Mutational analysis of a minibinder against arginine deiminase

The target was a bacterial arginine deiminase.

Target sequence: MFYLEPGATPPPNQMFLADLMFMTPEGAIVGRPASTVRAGEERWVARRLADLGVPILRTVGGRGTFEGADAAWIDEKTVLLGRGLRTNAEGAAQVAATLREIGVEVVATDLPVGTMHLMGQLRFLDRDLAAVWPGRFAYAAIEALCAHGYTVLLFPDEREAVHGQANNFVTLGPRRILMPAGNPRTQAFYESNGIECHTVTVDELLKAAGGIGCLTGILERVPPG

Starting binder sequence: MEIDLSEEGDKLIGLQRDFAGIWLFEFMTPSGKLASVFLMPNGKLFPIMVSDPDEPLSDEEIERVVKNAKKIYEKLRPFIR

Structure prediction before any mutation:
Amino acid sequence: MFYLEPGATPPPNQMFLADLMFMTPEGAIVGRPASTVRAGEERWVARRLADLGVPILRTVGGRGTFEGADAAWIDEKTVLLGRGLRTNAEGAAQVAATLREIGVEVVATDLPVGTMHLMGQLRFLDRDLAAVWPGRFAYAAIEALCAHGYTVLLFPDEREAVHGQANNFVTLGPRRILMPAGNPRTQAFYESNGIECHTVTVDELLKAAGGIGCLTGILERVPPG
Amino acid sequence: MEIDLSEEGDKLIGLQRDFAGIWLFEFMTPSGKLASVFLMPNGKLFPIMVSDPDEPLSDEEIERVVKNAKKIYEKLRPFIR
Repeated sequence: MFYLEPGATPPPNQMFLADLMFMTPEGAIVGRPASTVRAGEERWVARRLADLGVPILRTVGGRGTFEGADAAWIDEKTVLLGRGLRTNAEGAAQVAATLREIGVEVVATDLPVGTMHLMGQLRFLDRDLAAVWPGRFAYAAIEALCAHGYTVLLFPDEREAVHGQANNFVTLGPRRILMPAGNPRTQAFYESNGIECHTVTVDELLKAAGGIGCLTGILERVPPG
Repeated sequence: MEIDLSEEGDKLIGLQRDFAGIWLFEFMTPSGKLASVFLMPNGKLFPIMVSDPDEPLSDEEIERVVKNAKKIYEKLRPFIR
């Protein structure tokens, strides 16, 4: 247990907003961290959302856990929801019920043991094109993407994915991305698949922090359009 | 093309754009505090701070972070569809 003392600034990679909530067009679902180190941080997010006038549709409670990076919009009315070490079955059920109440289809999938979040394994390139981490993304989730009109590419280079954060990119528009610089095999792969790639230089300190934990990514999921 | 998103004072450590066109900017301040800023499609910015309530961001730190989010967005704008 490493973060129990009030008043301490948490490490950057443990406080990303995508871990503590999931945003919808009707308001936020506030998560509930699985780790005891992070327990209670969602209450600060909930208070801030209320101060800003952002509706809170649900705060995950009881024995449920939910981290927002386990949920991904795959179109304007459909969410892919991962269950695993961070989002347990009870938490996933609470999130799915809330999403269904606002007319959102929910496709549940199980995450392989040893993966962190769904969004660590999945990125979108266009409304019909996604990329996933080979060996870390469930086949049933690939079938769900295909059923919703996606062609699914595989992350092309494991070393660049792990050490360069190569697939931690932002989608700027249809088949157009902003990715970390210094990942030439991944960049060439996407360009060969018709993706317009722009790059951003990542600070050497952030590279070292990201190399320690794959969760310190600078770039998160951006759905098309 | 390589884009320089560095800004004085605050280090951009996270960038996300959702399906609705809402941007999320995540910064580390020089003092090690985390700051998150949403940019809505109408151009309105919402700074959301996930920091220790005993060491909140000052009004000056918030203003700087919001200003830096706007500058970064303007650098990105020519590339956004």

All structures and binding outcomes described here were computational predictions, and none was measured.

In round 1, carrying leucine 5 to tyrosine and phenylalanine 19 to methionine, the binder was predicted to bind less well than the starting design. Tyr5 kept the target's Val200 and added Leu206, while Met19 left the target's Trp73 and Asp75 for Arg127. The binder shifted, and its Ile3 lost a backbone hydrogen bond to the target's Thr199, which may have outweighed the added packing.

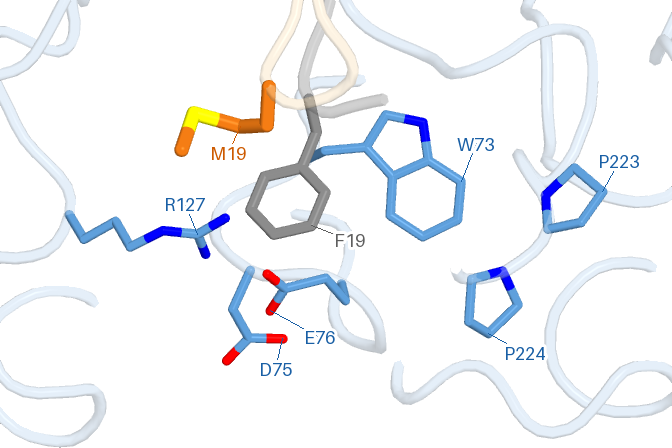
Phenylalanine 19 to methionine, with the old side chain gray, the new one orange and target residues, including Trp73, Asp75 and Arg127, blue. Each close-up shows one of several predicted models, with close polar atoms joined by dashes; the text counts only contacts that most of the models share.

For the round 2 variant, phenylalanine 79 to aspartate with isoleucine 80 to tyrosine, predicted affinity declined sharply, so the starting design stayed. Phe79 had rested against the target's His198, packing that a small charged side chain would probably replace poorly. The variant could not be placed reliably, leaving its contacts unknown.

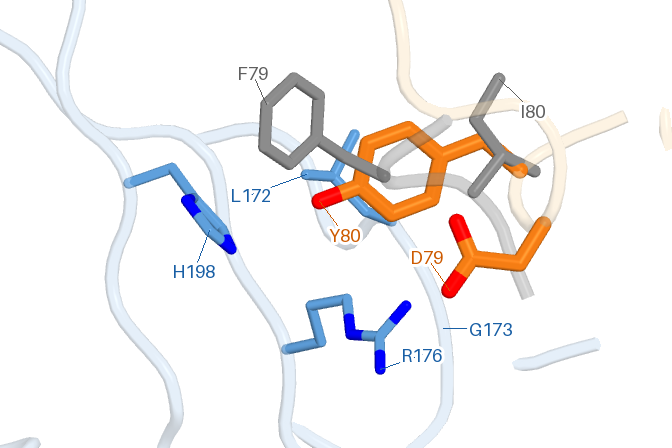
Phenylalanine 79 to aspartate and isoleucine 80 to tyrosine, overlaid on the earlier pose beside target Leu172, Arg176 and His198.

In round 3, phenylalanine 38 to tyrosine and arginine 81 to serine were together predicted to benefit binding, giving a new best design so far. The ring at strand position 38 moved from the target's Leu17 to Met21 and Met23, whose flexible side chains suit aromatic partners. Ser81 kept the backbone bond to the target's Leu172 and added a hydrogen bond to Arg176. Removing a positive charge beside that arginine may also have helped.

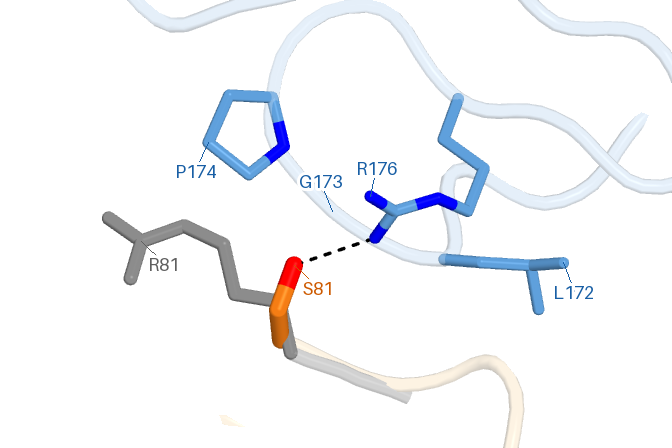
Arginine 81 to serine, near target Leu172 and Arg176.

Round 4 introduced glutamate 26 to tyrosine and serine 51 to proline, and the modelled hold was looser than that of the best design so far. Both new residues settled against the target's Met15, while binder positions 13 and 26 lost the target's Phe16, apparently a poor exchange.

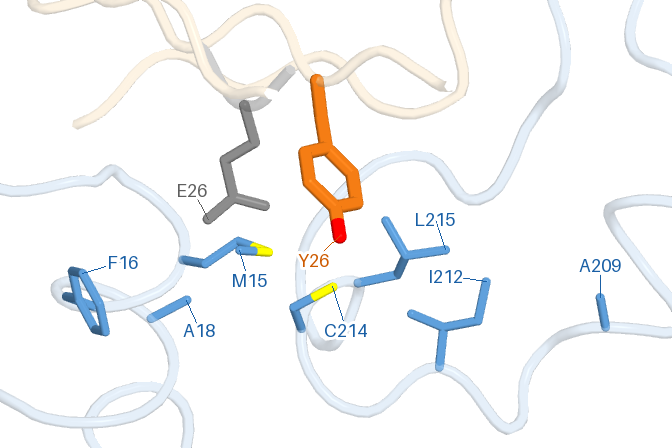
Glutamate 26 to tyrosine, near target Met15 and Phe16.

The round 5 variant, tryptophan 23 to phenylalanine with methionine 49 to phenylalanine, was predicted to be a worse binder. The smaller ring at strand position 23 met the target's Leu172 instead of Val170, and Phe49 found no lasting partner. The binder's nearby Pro47 also lost its backbone hydrogen bond to the target's Arg48.

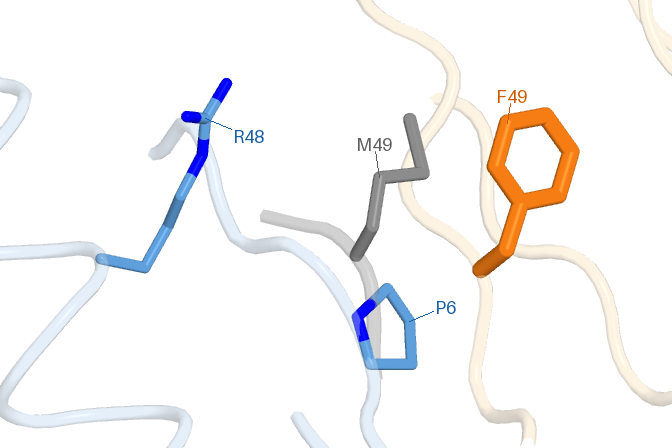
Methionine 49 to phenylalanine, near target Pro6 and Arg48.

Carrying phenylalanine 19 to leucine and methionine 40 to leucine in round 6, the binder was impaired in predicted binding. Loop position 19 gave up the target's Ile74, Asp75 and Arg127 for Leu219. A new contact between Leu40 and the target's Val222 seemingly did not compensate.

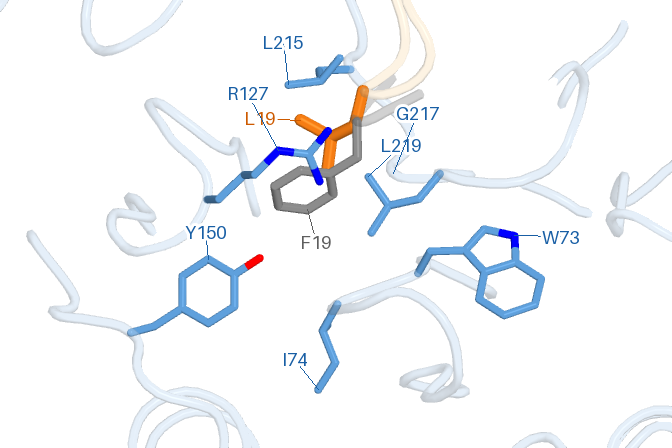
Phenylalanine 19 to leucine, near target Ile74, Arg127 and Leu219.

With aspartate 18 to threonine and tyrosine 38 to phenylalanine in round 7, computed affinity declined. Position 18 only grazed the target in either form. Without its hydroxyl, residue 38 left the target's Met21 and Met23 for Leu17 and Leu52. This agreed with round 3 in favoring tyrosine, although neither round isolated it.

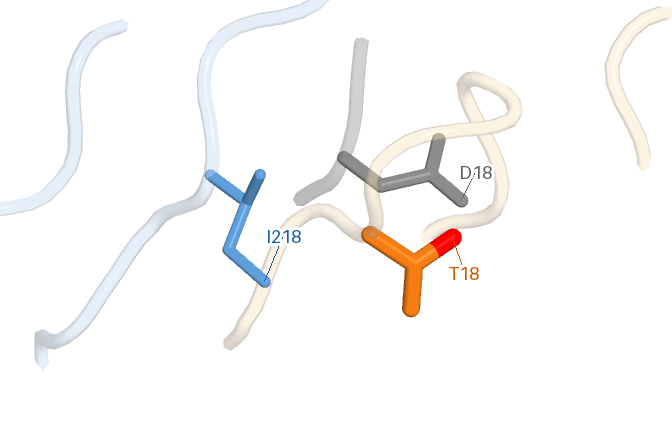
Aspartate 18 to threonine, near target Ile218, with the old binder overlaid on the new pose.

In round 8, glutamate 2 to histidine and phenylalanine 19 to methionine were predicted to be beneficial, and both were carried forward. His2 kept a hydrogen bond to the target's Thr201, added one to Thr199 and lay against Val200. The flexible Met19 reached the target's Trp73 and Phe124 as well as Ile74, Asp75 and Arg127. Because the same methionine had accompanied a decline in round 1, either His2 supplied the gain or the value of Met19 depended on the surrounding sequence.

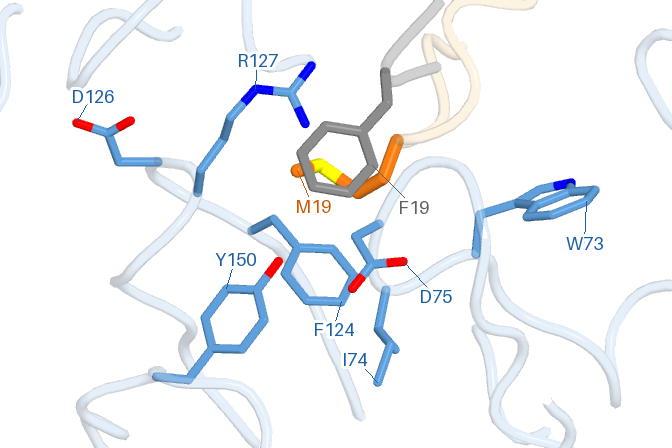
Phenylalanine 19 to methionine, near target Trp73, Ile74, Phe124 and Arg127.

Round 9 brought isoleucine 3 to leucine and alanine 69 to valine, and a firmer modelled hold made this the best design so far. Leu3 retained the target's Leu178 and the backbone bond to Thr199 but lost His198. Val69, in the binder's helix, had no stable target partner. The contacts did not explain the gain.

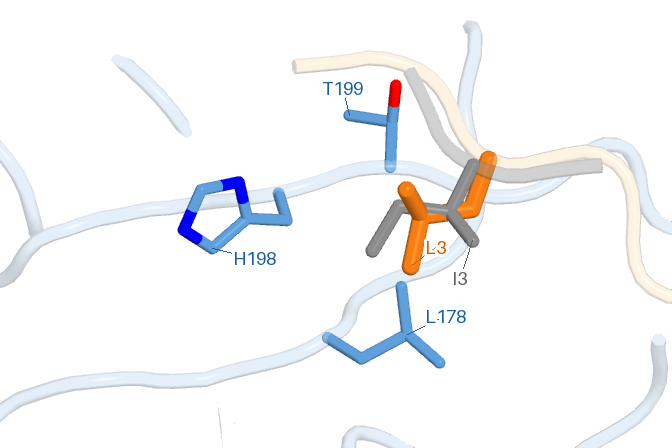
Isoleucine 3 to leucine, near target Leu178, His198 and Thr199.

The round 10 variant, leucine 3 to lysine with proline 53 to aspartate, was computed to be a worse binder. These loop positions lost the target's Leu178 and Trp44, respectively, plausibly because charged groups suit such nonpolar surfaces poorly. The binder's Met1 and His2 also lost hydrogen bonds to the target's Thr199.

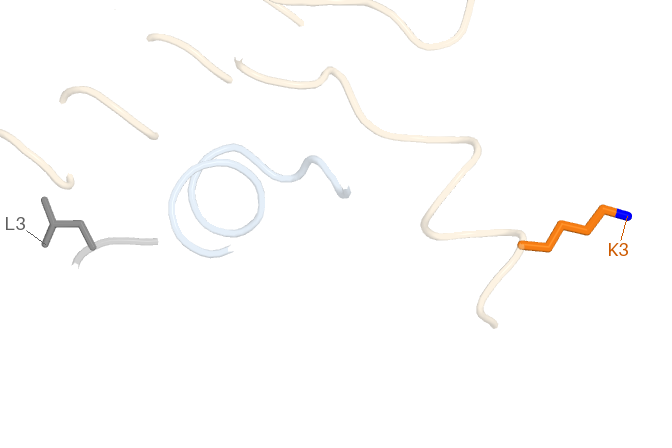
Leucine 3 to lysine, with the old binder overlaid on the new pose.

Carrying arginine 17 to tyrosine and aspartate 18 to lysine in round 11, the binder was severely impaired in predicted binding. Residue 17 switched its hydrogen bond from the backbone of the target's Leu172 to that of Val222, and residue 18 left the target's Trp73 for Met23. The binder's Met19 lost the target's Trp73 and Ile74, suggesting that the strand end and adjoining loop had been displaced together.

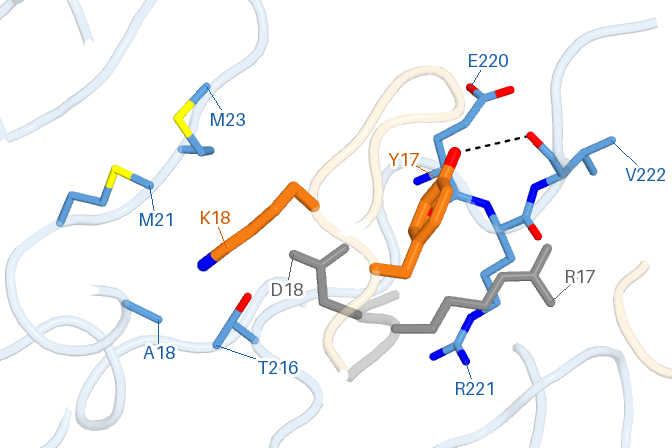
Arginine 17 to tyrosine and aspartate 18 to lysine, near target Met23 and Val222.

For glycine 14 to tyrosine with isoleucine 80 to methionine, in round 12, expected affinity fell. Tyr14 merely brushed the target's Met119. Met80 packed against the target's Leu172, but the adjacent Ser81 lost its backbone bond to that residue. The salt bridge from the binder's Lys11 to the target's Asp203 also broke, so added bulk seemed to cost polar contacts.

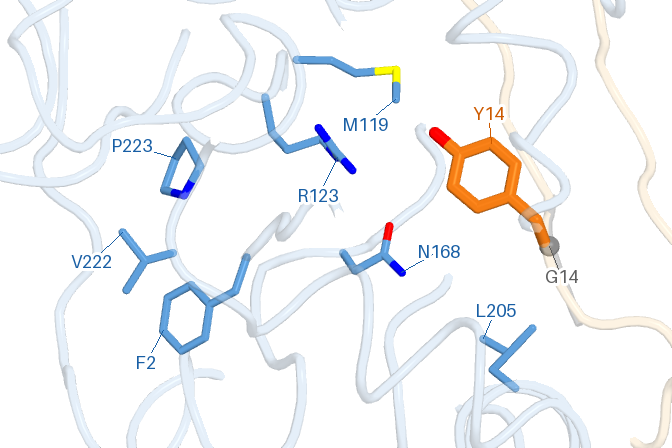
Glycine 14 to tyrosine, near target Met119, Arg123 and Asn168.

In round 13, aspartate 18 to methionine and proline 53 to phenylalanine were predicted to be highly detrimental. These positions lost the target's Trp73 and Trp44, respectively, and the binder's Met19 slipped from the target's Ile74 and Asp75 toward Met23 and Pro25. The resemblance to round 11 suggested that Asp18 helped position this loop.

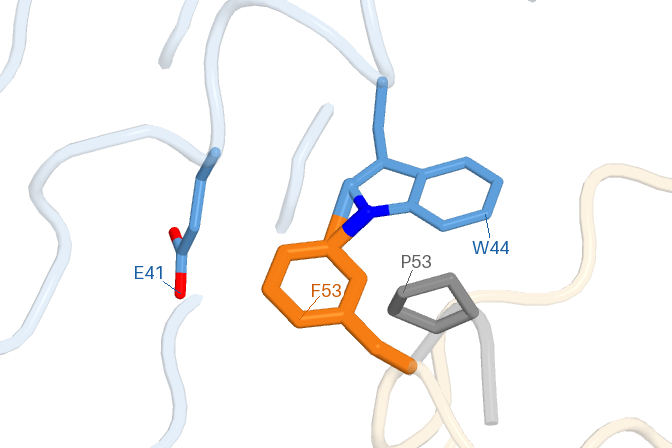
Proline 53 to phenylalanine, near target Glu41 and Trp44.

With aspartate 52 to asparagine and phenylalanine 79 to isoleucine in round 14, the modelled hold was looser than that of the best design so far. Asn52 lost the hydrogen bond to the target's Asn13, perhaps because an amide is a weaker acceptor than a carboxylate. Ile79 preserved contacts with the target's His198 and Arg176 and added Leu172, but the binder's Leu3 came away from the target's Leu178.

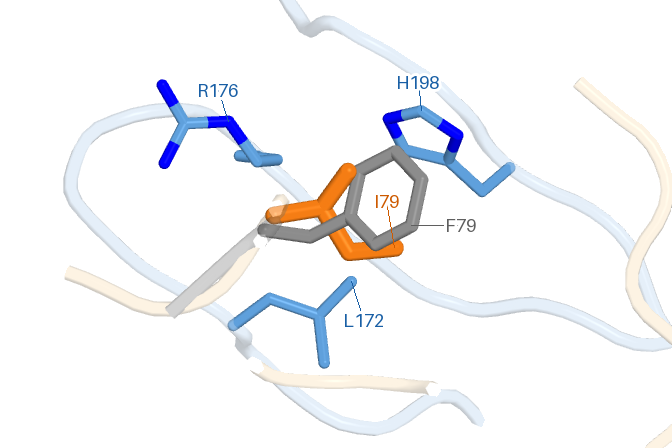
Phenylalanine 79 to isoleucine, near target Leu172, Arg176 and His198.

The round 15 variant, histidine 2 to tyrosine with methionine 19 to histidine, was predicted to be a poorer binder. Tyr2 kept the target's Val200 and Thr201 but no longer bonded to Thr199. His19 retained only the target's Trp73 and Asp75, its rigid polar ring probably fitting Ile74 and Phe124 less well than methionine had.

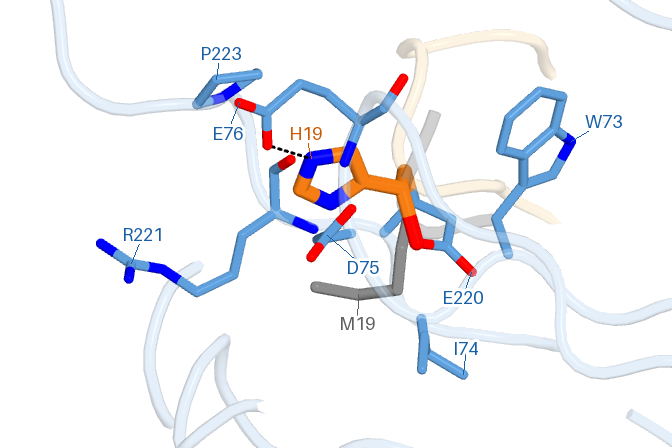
Methionine 19 to histidine, near target Trp73, Ile74 and Asp75.

Carrying isoleucine 13 to lysine and tyrosine 38 to asparagine in round 16, the binder was greatly impaired in computed binding. Lys13 traded packing against the target's Leu206 for a salt bridge with Asp203. The short Asn38 scarcely reached the target's Met21 and lost Leu17 and Met23. The new charge pair apparently could not replace hydrophobic contact on two strands.

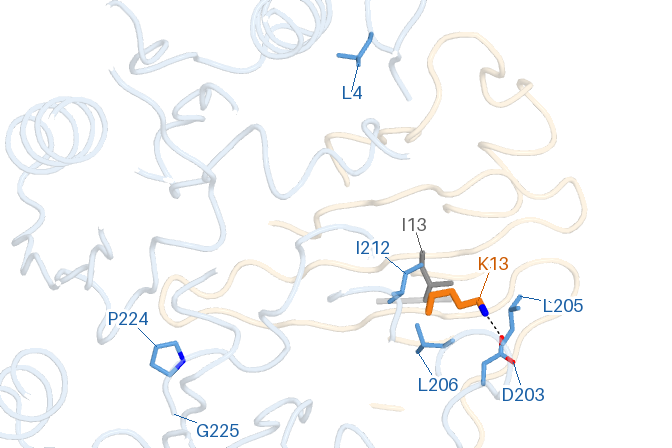
Isoleucine 13 to lysine, near target Asp203 and Leu206.

For arginine 17 to phenylalanine with serine 81 to glutamine, in round 17, predicted affinity declined. Both positions lost their hydrogen bonds to the target's Leu172, and Gln81 only skimmed the target's Arg176. Phe17 and its neighbors made new contacts with the target's Thr216, Ile218 and Leu219, which seemingly did not repay those losses.

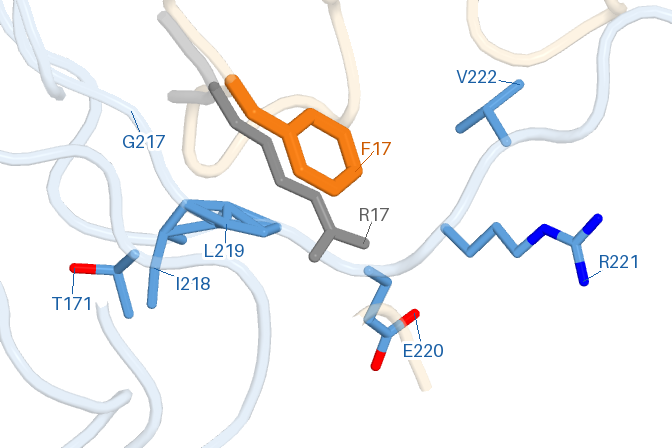
Arginine 17 to phenylalanine, near target Ile218 and Leu219.

The best design overall emerged from round 9. It combined the mutations of rounds 3, 8 and 9 and was predicted to bind far better than the starting design, with a confidently modelled interface.

Final binder sequence: MHLDLSEEGDKLIGLQRDMAGIWLFEFMTPSGKLASVYLMPNGKLFPIMVSDPDEPLSDEEIERVVKNVKKIYEKLRPFIS

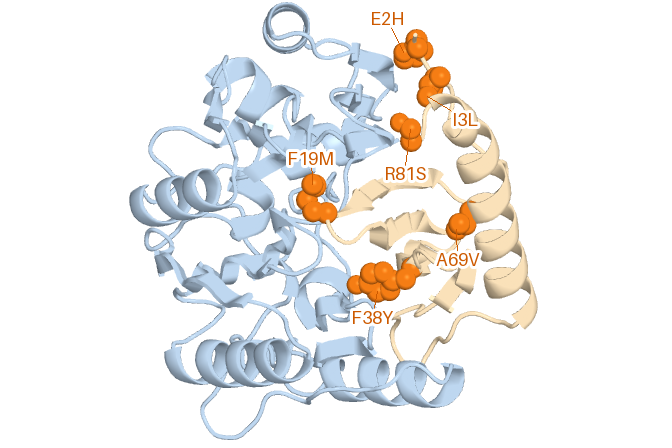
The final complex, with the target pale blue, the binder pale orange and side chains that differ from the start as orange spheres.

Because mutations came in pairs, preferences at single positions remained inferences. At the binder's N-terminus, the predictions favored backbone pairing with the target's Thr199, supported by a hydrogen-bonding histidine at position 2 and a leucine at 3 against the target's Leu178. Further along, they favored a flexible nonpolar residue at 19 for the target's Trp73, Ile74 and Phe124, a tyrosine at 38 across its Leu17, Met21 and Met23, and an aliphatic residue at 13 against its Leu206. The binder's Pro53 and Phe79 added packing against the target's Trp44 and His198, respectively.

The favored polar contacts joined the binder's Arg17 and Ser81 to the target's Leu172 backbone, Ser81 to the target's Arg176, Lys11 to the target's Asp203 and Asp52 to the target's Asn13. The predictions disfavored charged or small polar residues at the hydrophobic packing positions, replacement of Arg17 or Asp18, and larger side chains that gained contacts at the expense of established hydrogen bonds.